Target, an AlpA family phage regulatory protein from Hyphomicrobiales (possibly a single domain of it): MENAVSEAVPTETVSFCSIAETCEITSLSRPTIWRLVRDGTFPRPVALTDRRNAFVRSEVNAWLRERIESRSAPVDA

Starting design, a minibinder of 94 residues: QSLKQIVEKRADVIKDLFEKNKNAFSKDAKDEFNYVMDKFYKGLVEAEDDKKKIRKAYKDYKKGMRKFIKQFGNSDNAQARLVIREIKKLLKQQ

Predicted structure:
Amino acid sequence: MENAVSEAVPTETVSFCSIAETCEITSLSRPTIWRLVRDGTFPRPVALTDRRNAFVRSEVNAWLRERIESRSAPVDA
Amino acid sequence: QSLKQIVEKRADVIKDLFEKNKNAFSKDAKDEFNYVMDKFYKGLVEAEDDKKKIRKAYKDYKKGMRKFIKQFGNSDNAQARLVIREIKKLLKQQ
Repeated sequence: MENAVSEAVPTETVSFCSIAETCEITSLSRPTIWRLVRDGTFPRPVALTDRRNAFVRSEVNAWLRERIESRSAPVDA
Repeated sequence: QSLKQIVEKRADVIKDLFEKNKNAFSKDAKDEFNYVMDKFYKGLVEAEDDKKKIRKAYKDYKKGMRKFIKQFGNSDNAQARLVIREIKKLLKQQ
């Protein structure tokens, strides 16, 4: 089989956002993030250990893109 | 100010102090500090407007922060020791 061109999609790497990092990326406060998680409108965190939680970076980014794509009418000045 | 706003502001002062100095702390210390903070903020959301639950969340937060202080207060890093002493002072004043 000919494999002369290596255009394979880069190996996807799963990476995590800490809660603090997630707040920076989204511009939301920690209480707001937790409220959105409770309400099912933000990706659920992953328990990395019994004392460490993180969000999946791709899921946070996807949530942000969805917010951008679904923005409502502009806010009138 | 509501009780929730008061306890959140108190925790934010300690969070901000730690964050400004986080490079003085080990990964284990940073991870444990963040666990205590995140557990508190999550607990505040789950308490909603229930003052008894808010007080319990804050009491548990202070207990967790005191445990953090015991575990990491004897750091080899002098700046970390100073920050932990200041956190201890802030907890007493609150």

The site on the target comprises I19, R30, P31, W34, R35, V37 and R38 in helices, A47, R52 and N53 in strands, and D50 and R51 in loops. Every structure and binding outcome here comes from computation, and none from measurement. Each step mutates the incumbent, the best design so far, and is judged against it. The first incumbent is the starting design, which the modelling cannot place reliably on the target.

Step 1 is V13E, in binder helix 1, and it is predicted to be neutral. Replacing a small hydrophobic side chain with an acid leaves the binder without a defined position on the target, so there are no contacts to compare. The starting design remains the incumbent.

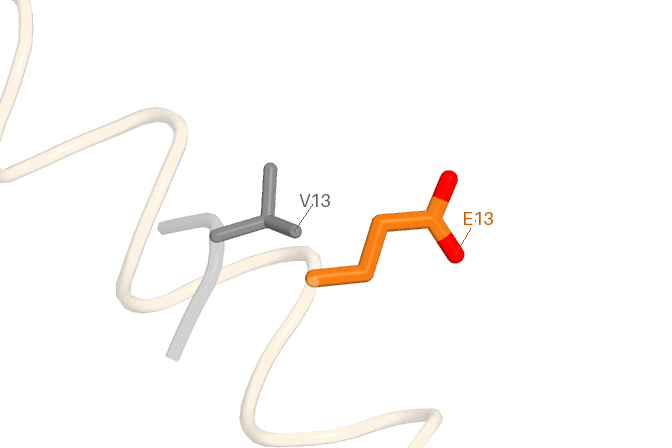
V13E, with the old side chain gray and the new one orange; target residues are blue in the close-ups, though none is near enough to appear here. In every panel, a dashed line is a polar contact in that particular model; a bond that most other predictions lack is treated as absent in the text.

Step 2 combines D28H, D31N and Y41F, all in helix 2, and the predicted effect is negative. The set removes two negative charges and a tyrosine hydroxyl. Neither design settles on the target, so contacts offer no explanation, and no single mutation can be blamed. All three are dropped.

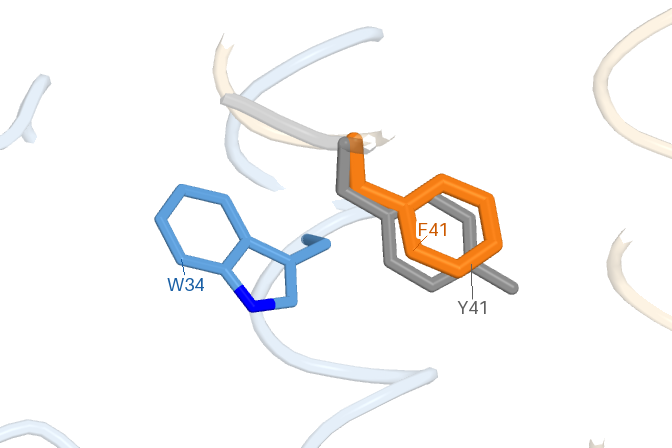
Y41F in superposed models, with target W34.

Step 3 brings K15D in helix 1, D38N in helix 2 and Q71M in helix 3, which together are predicted to strengthen binding. A well-defined complex now appears. Binder D15 lies against target R30 and forms a salt bridge with it, where a lysine would presumably have been repelled. Binder N38 rests on target I19 and W34 and hydrogen-bonds to the tryptophan; a neutral amide is plausibly easier than a carboxylate to shelter among these largely nonpolar groups. M71 has no consistent contact with the target. The credit belongs to the set, and all three mutations enter the new incumbent.

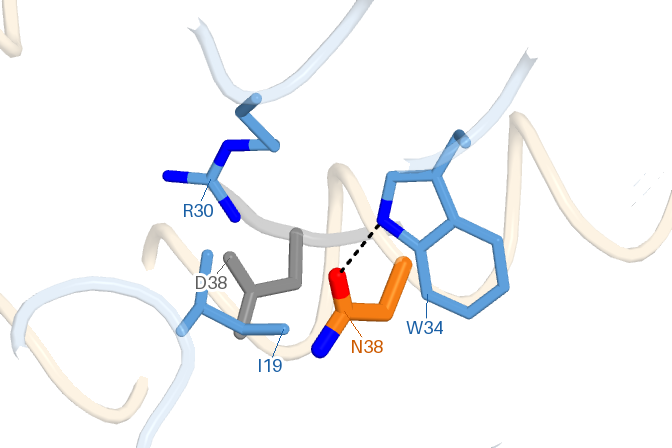
D38N with target I19, R30 and W34.

Step 4, D15L in helix 1 with E32D and Y35L in helix 2, is predicted to be strongly deleterious. In the incumbent, binder D15 pairs with target R30, while binder E32 forms a salt bridge with target R51 and binder Y35 leans on that same arginine. The mutations remove one charge, shorten the reach of another and take away an aromatic ring. The binder loses its defined placement, although the share of each mutation is unknown. The set is discarded.

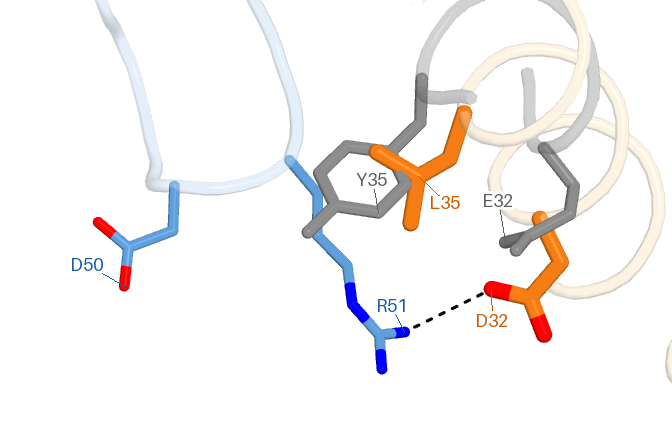
Y35L and E32D with target D50 and R51.

Step 5 changes that helix 2 tyrosine alone, Y35K, and is predicted to weaken binding greatly. A tyrosine ring offers a flat surface for an arginine such as target R51 to lie against. Lysine lacks that surface and brings a like charge, either of which could explain why no reliable complex is found. Y35 stays.

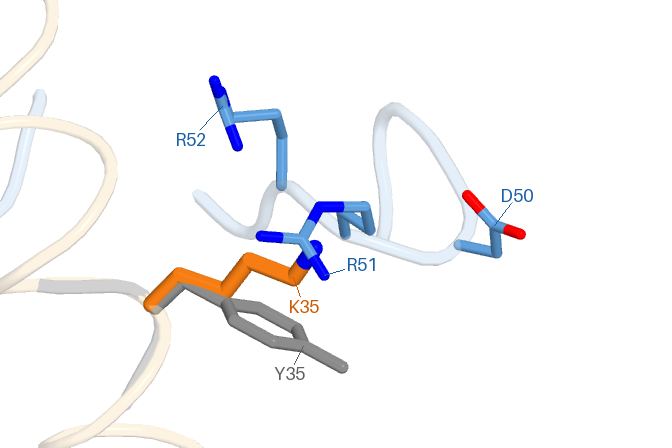
Y35K in superposed models, with target D50, R51 and R52.

In step 6, D15I in helix 1, the predicted effect is negative. Isoleucine might still touch target R30, but it cannot replace the aspartate's salt bridge, and the binder's position becomes uncertain. This single mutation suggests that the charge at binder position 15 matters more than hydrophobic bulk. D15 is retained.

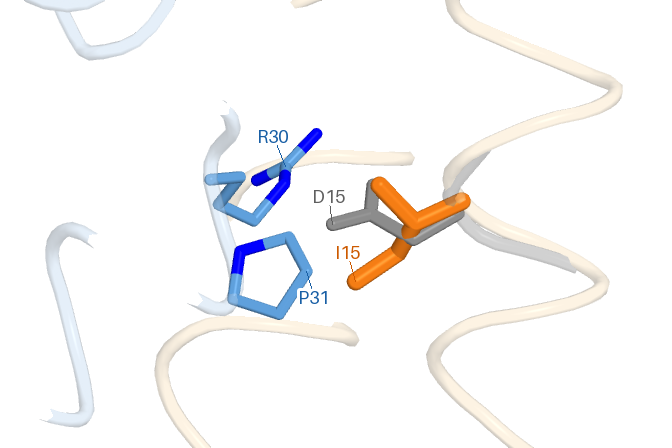
D15I in superposed models, with target R30 and P31.

Step 7 is N34R, in helix 2, and it is predicted to be highly deleterious. Binder N34 hydrogen-bonds to target R30, and with arginine in its place the model yields no dependable arrangement. A long, positive side chain probably both crowds and repels the target's arginine. The incumbent is unchanged.

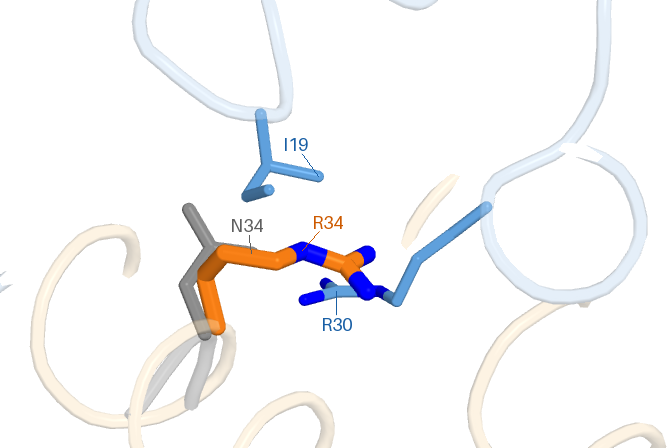
N34R in superposed models, with target I19 and R30.

Step 8, V45D, further along helix 2, is predicted to weaken binding. Binder V45 sits against target R38, and the aspartate variant has no settled binding mode. An acid near an arginine may look attractive, but arginine also has a hydrocarbon stem, and the valine probably supplies a nonpolar contact that aspartate cannot. V45 is kept.

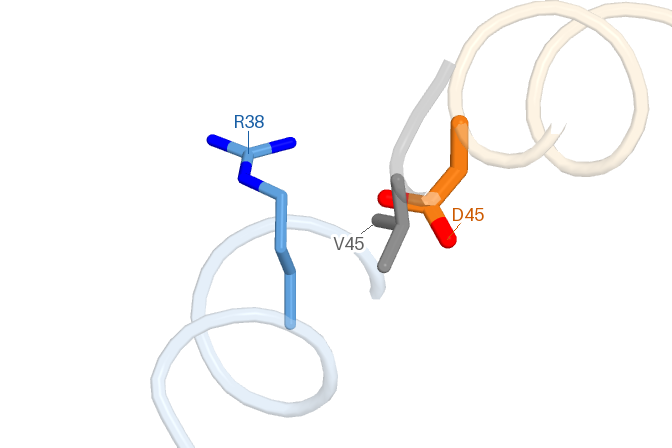
V45D with target R38.

Step 9 joins D15S and K22V in helix 1 to E32G in helix 2, with a strongly negative predicted effect. The set removes the salt bridges from binder D15 to target R30 and from binder E32 to target R51, and replaces K22, which only grazes target E24. Glycine also tends to destabilize helices. The complex is no longer well defined; the lost charge pairs are likely causes, but the mutations cannot be separated here. None is carried forward.

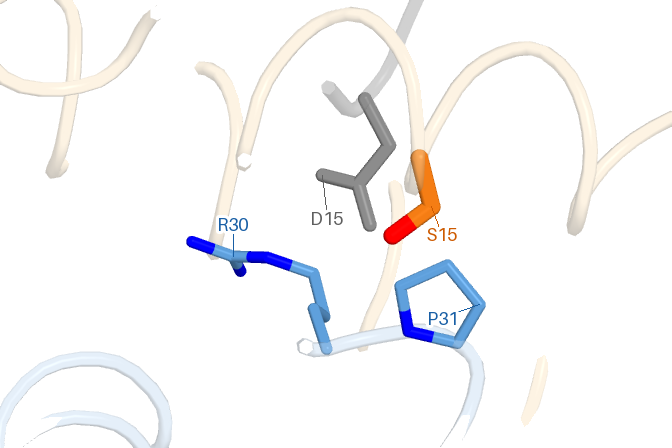
D15S with target R30 and P31.

Step 10 is E32Y alone, in helix 2, and it is predicted to be deleterious. The glutamate's salt bridge to target R51 goes, and so does the reliable placement of the binder. Although a tyrosine suits this arginine from binder position 35, a ring at 32 apparently cannot stand in for the charge. E32 remains.

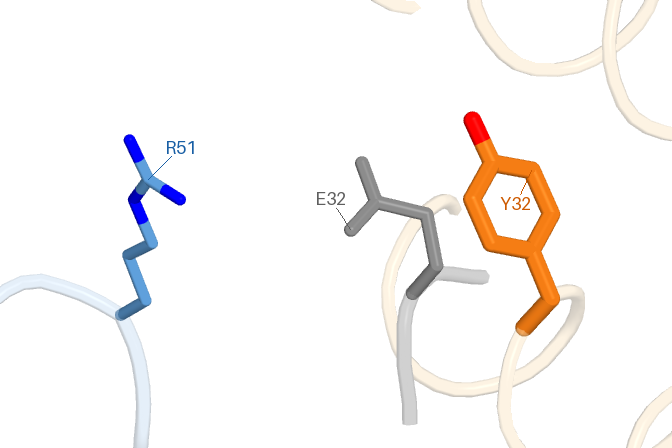
E32Y with target R51.

Step 11, M37L in helix 2, is predicted to be neutral. Leucine nestles against target R30 as methionine does, suggesting that either nonpolar side chain can serve. Elsewhere, binder E8 gains contact with target P31, binder V45 with target W34, and binder E48 forms a salt bridge with target R38. These additions bring no clear advantage, and the incumbent keeps M37.

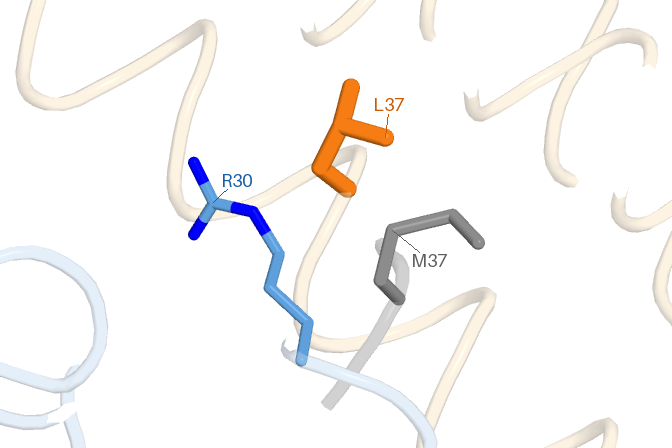
M37L with target R30.

Step 12 is E19A, in helix 1, and it is predicted to strengthen binding greatly. Binder E19 forms a salt bridge with target R30, whereas alanine makes no lasting target contact. Binder E8 picks up target P31 and binder V45 picks up target W34, but both contacts also appear in the neutral step 11, so the contacts do not explain the gain. Perhaps the glutamate is redundant with D15 already on R30, or alanine steadies the helix. A19 joins the incumbent.

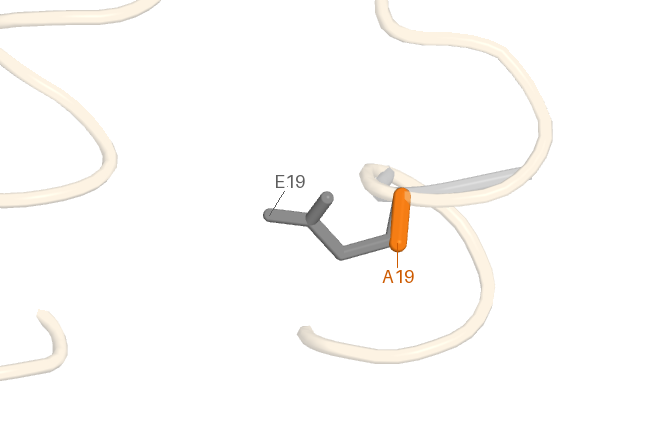
E19A in superposed models, with no target residue near enough to be drawn.

For step 13, E32W in helix 2, the predicted effect is negative. The binder keeps a defined position, but tryptophan only brushes target R51, where glutamate makes a salt bridge. As with tyrosine, a large ring seems a poor substitute for the acid. The mutation is dropped.

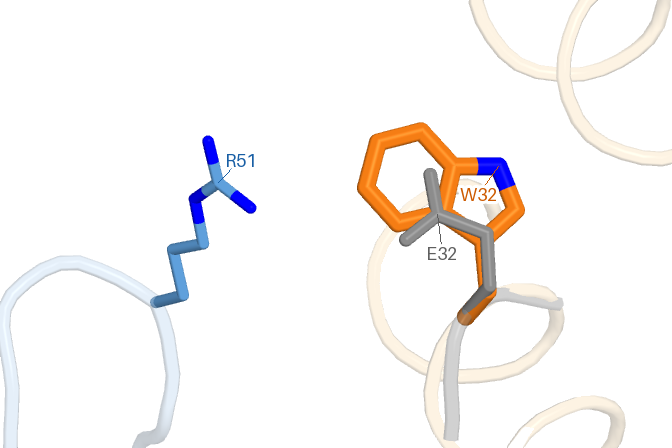
E32W with target R51.

Step 14, N34D in helix 2, is predicted to be beneficial. The asparagine's hydrogen bond to target R30 becomes a salt bridge, and the aspartate also hydrogen-bonds to the backbone of target A20. The two side chains are nearly the same size, so the gain probably comes from adding negative charge in a spot that already fits. This agrees with the result for arginine in step 7. D34 is carried forward.

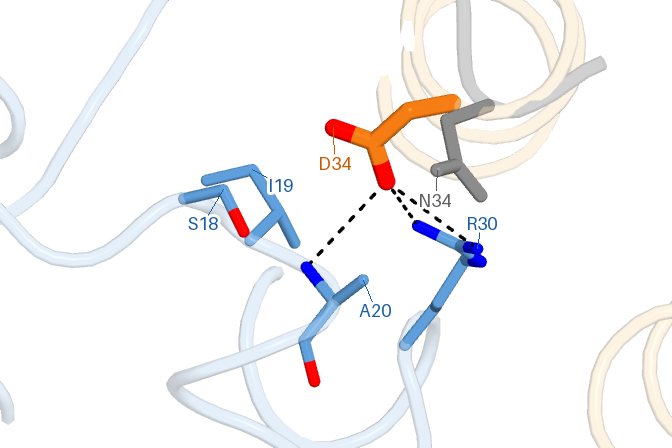
N34D with target S18, I19, A20 and R30.

Step 15 is E8I, in helix 1, and it is predicted to weaken binding. Binder E8 touches target P31 and forms a salt bridge with target R35, while isoleucine holds on to neither. New contacts, a salt bridge from binder E32 to target R52 and packing between binder V45 and target P31, evidently do not make up the loss. E8 stays.

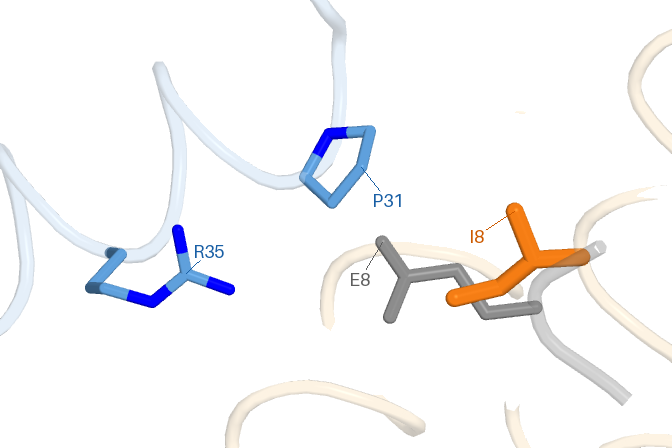
E8I with target P31 and R35.

Step 16, D34F in helix 2, is predicted to be strongly deleterious. Phenylalanine lies against target R30 but can make neither the salt bridge nor the hydrogen bond to the target A20 backbone. Binder M37 also loses its contact with R30, possibly displaced by the ring, while binder Y41 gains one with target W34. Binder position 34 appears to need a small polar side chain, and the incumbent keeps its aspartate.

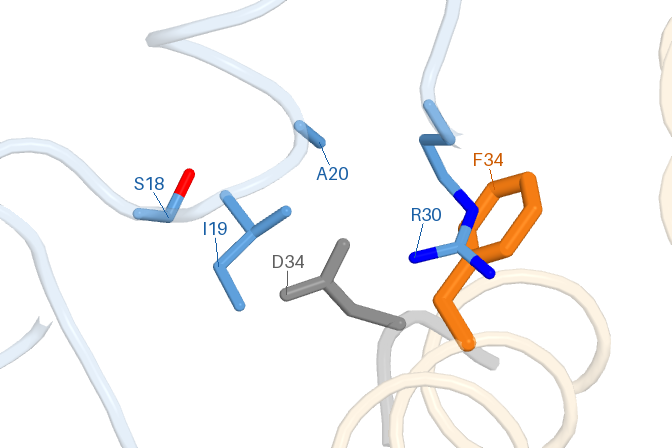
D34F with target S18, I19, A20 and R30.

Step 17 is K4L, near the start of helix 1, and the predicted effect is positive. Lysine has no persistent target contact, whereas leucine rests against target R38, plausibly because it offers nonpolar surface without a repelling charge. The wider interface shifts too. Binder D12 gains contact with target P31 and a salt bridge to target R35, and the hydrogen bond from binder N38 to target W34 returns. Binder E8 leaves target P31, binder K22 loses a salt bridge to target E24, and binder D34 loses its hydrogen bond to the target A20 backbone. The benefit may therefore reach beyond the leucine's own contact. L4 is adopted.

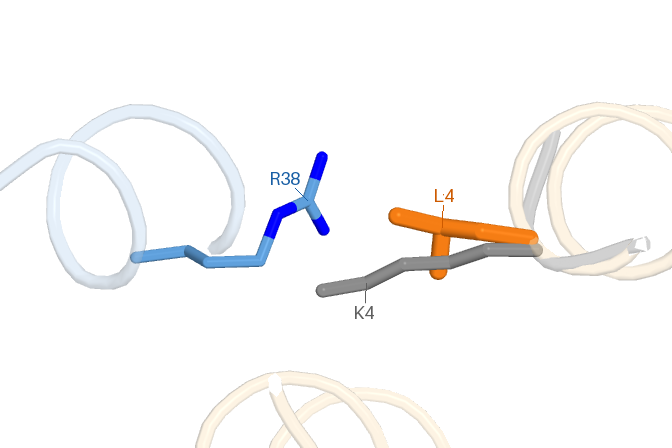
K4L in superposed models, with target R38.

The best design overall carries K4L, K15D, E19A, N34D, D38N and Q71M. It has a confidently modelled interface and is predicted to bind far better than the starting design.

Final sequence: QSLLQIVEKRADVIDDLFAKNKNAFSKDAKDEFDYVMNKFYKGLVEAEDDKKKIRKAYKDYKKGMRKFIKMFGNSDNAQARLVIREIKKLLKQQ

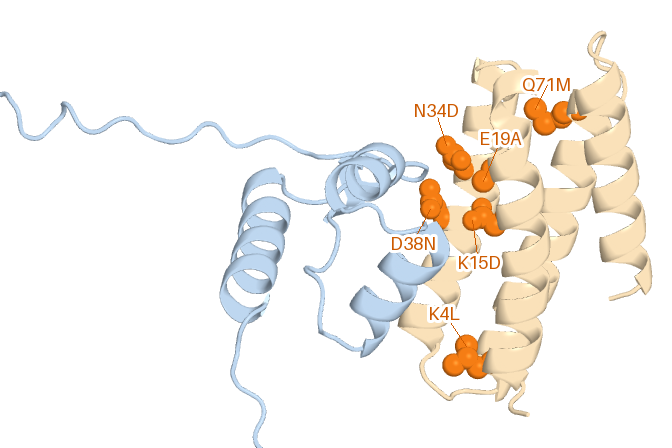
The final complex, with the target pale blue, the binder pale orange and the side chains that differ from the start as orange spheres.

For this arginine-rich site, the predictions favor well-placed acids on binder helices 1 and 2. Binder D15 and D34 pair with target R30, E32 with target R51, and E8 with target R35 and R38. Binder D12 and D31 add salt bridges to target R35 and R52 respectively, though neither is tested alone.

Alongside the acids, the predictions favor nonpolar or aromatic side chains: binder L4 at target R38, V45 at target W34, V37 and R38, methionine or leucine at binder position 37 against target R30, and binder Y35 at target R51. In the final model, binder Y41 covers target R30, P31 and W34, binder N38 meets target I19 and W34, and binder K42 meets target W34 and N53, although no step isolates these three.

The predictions disfavor positive charge at binder positions 4, 34 and 35, hydrophobic or aromatic replacements for the acids at 8, 15, 32 and 34, and aspartate at 45. They do not reward every possible charge pair either: at binder position 19, alanine is strongly preferred to a glutamate that forms a salt bridge with target R30.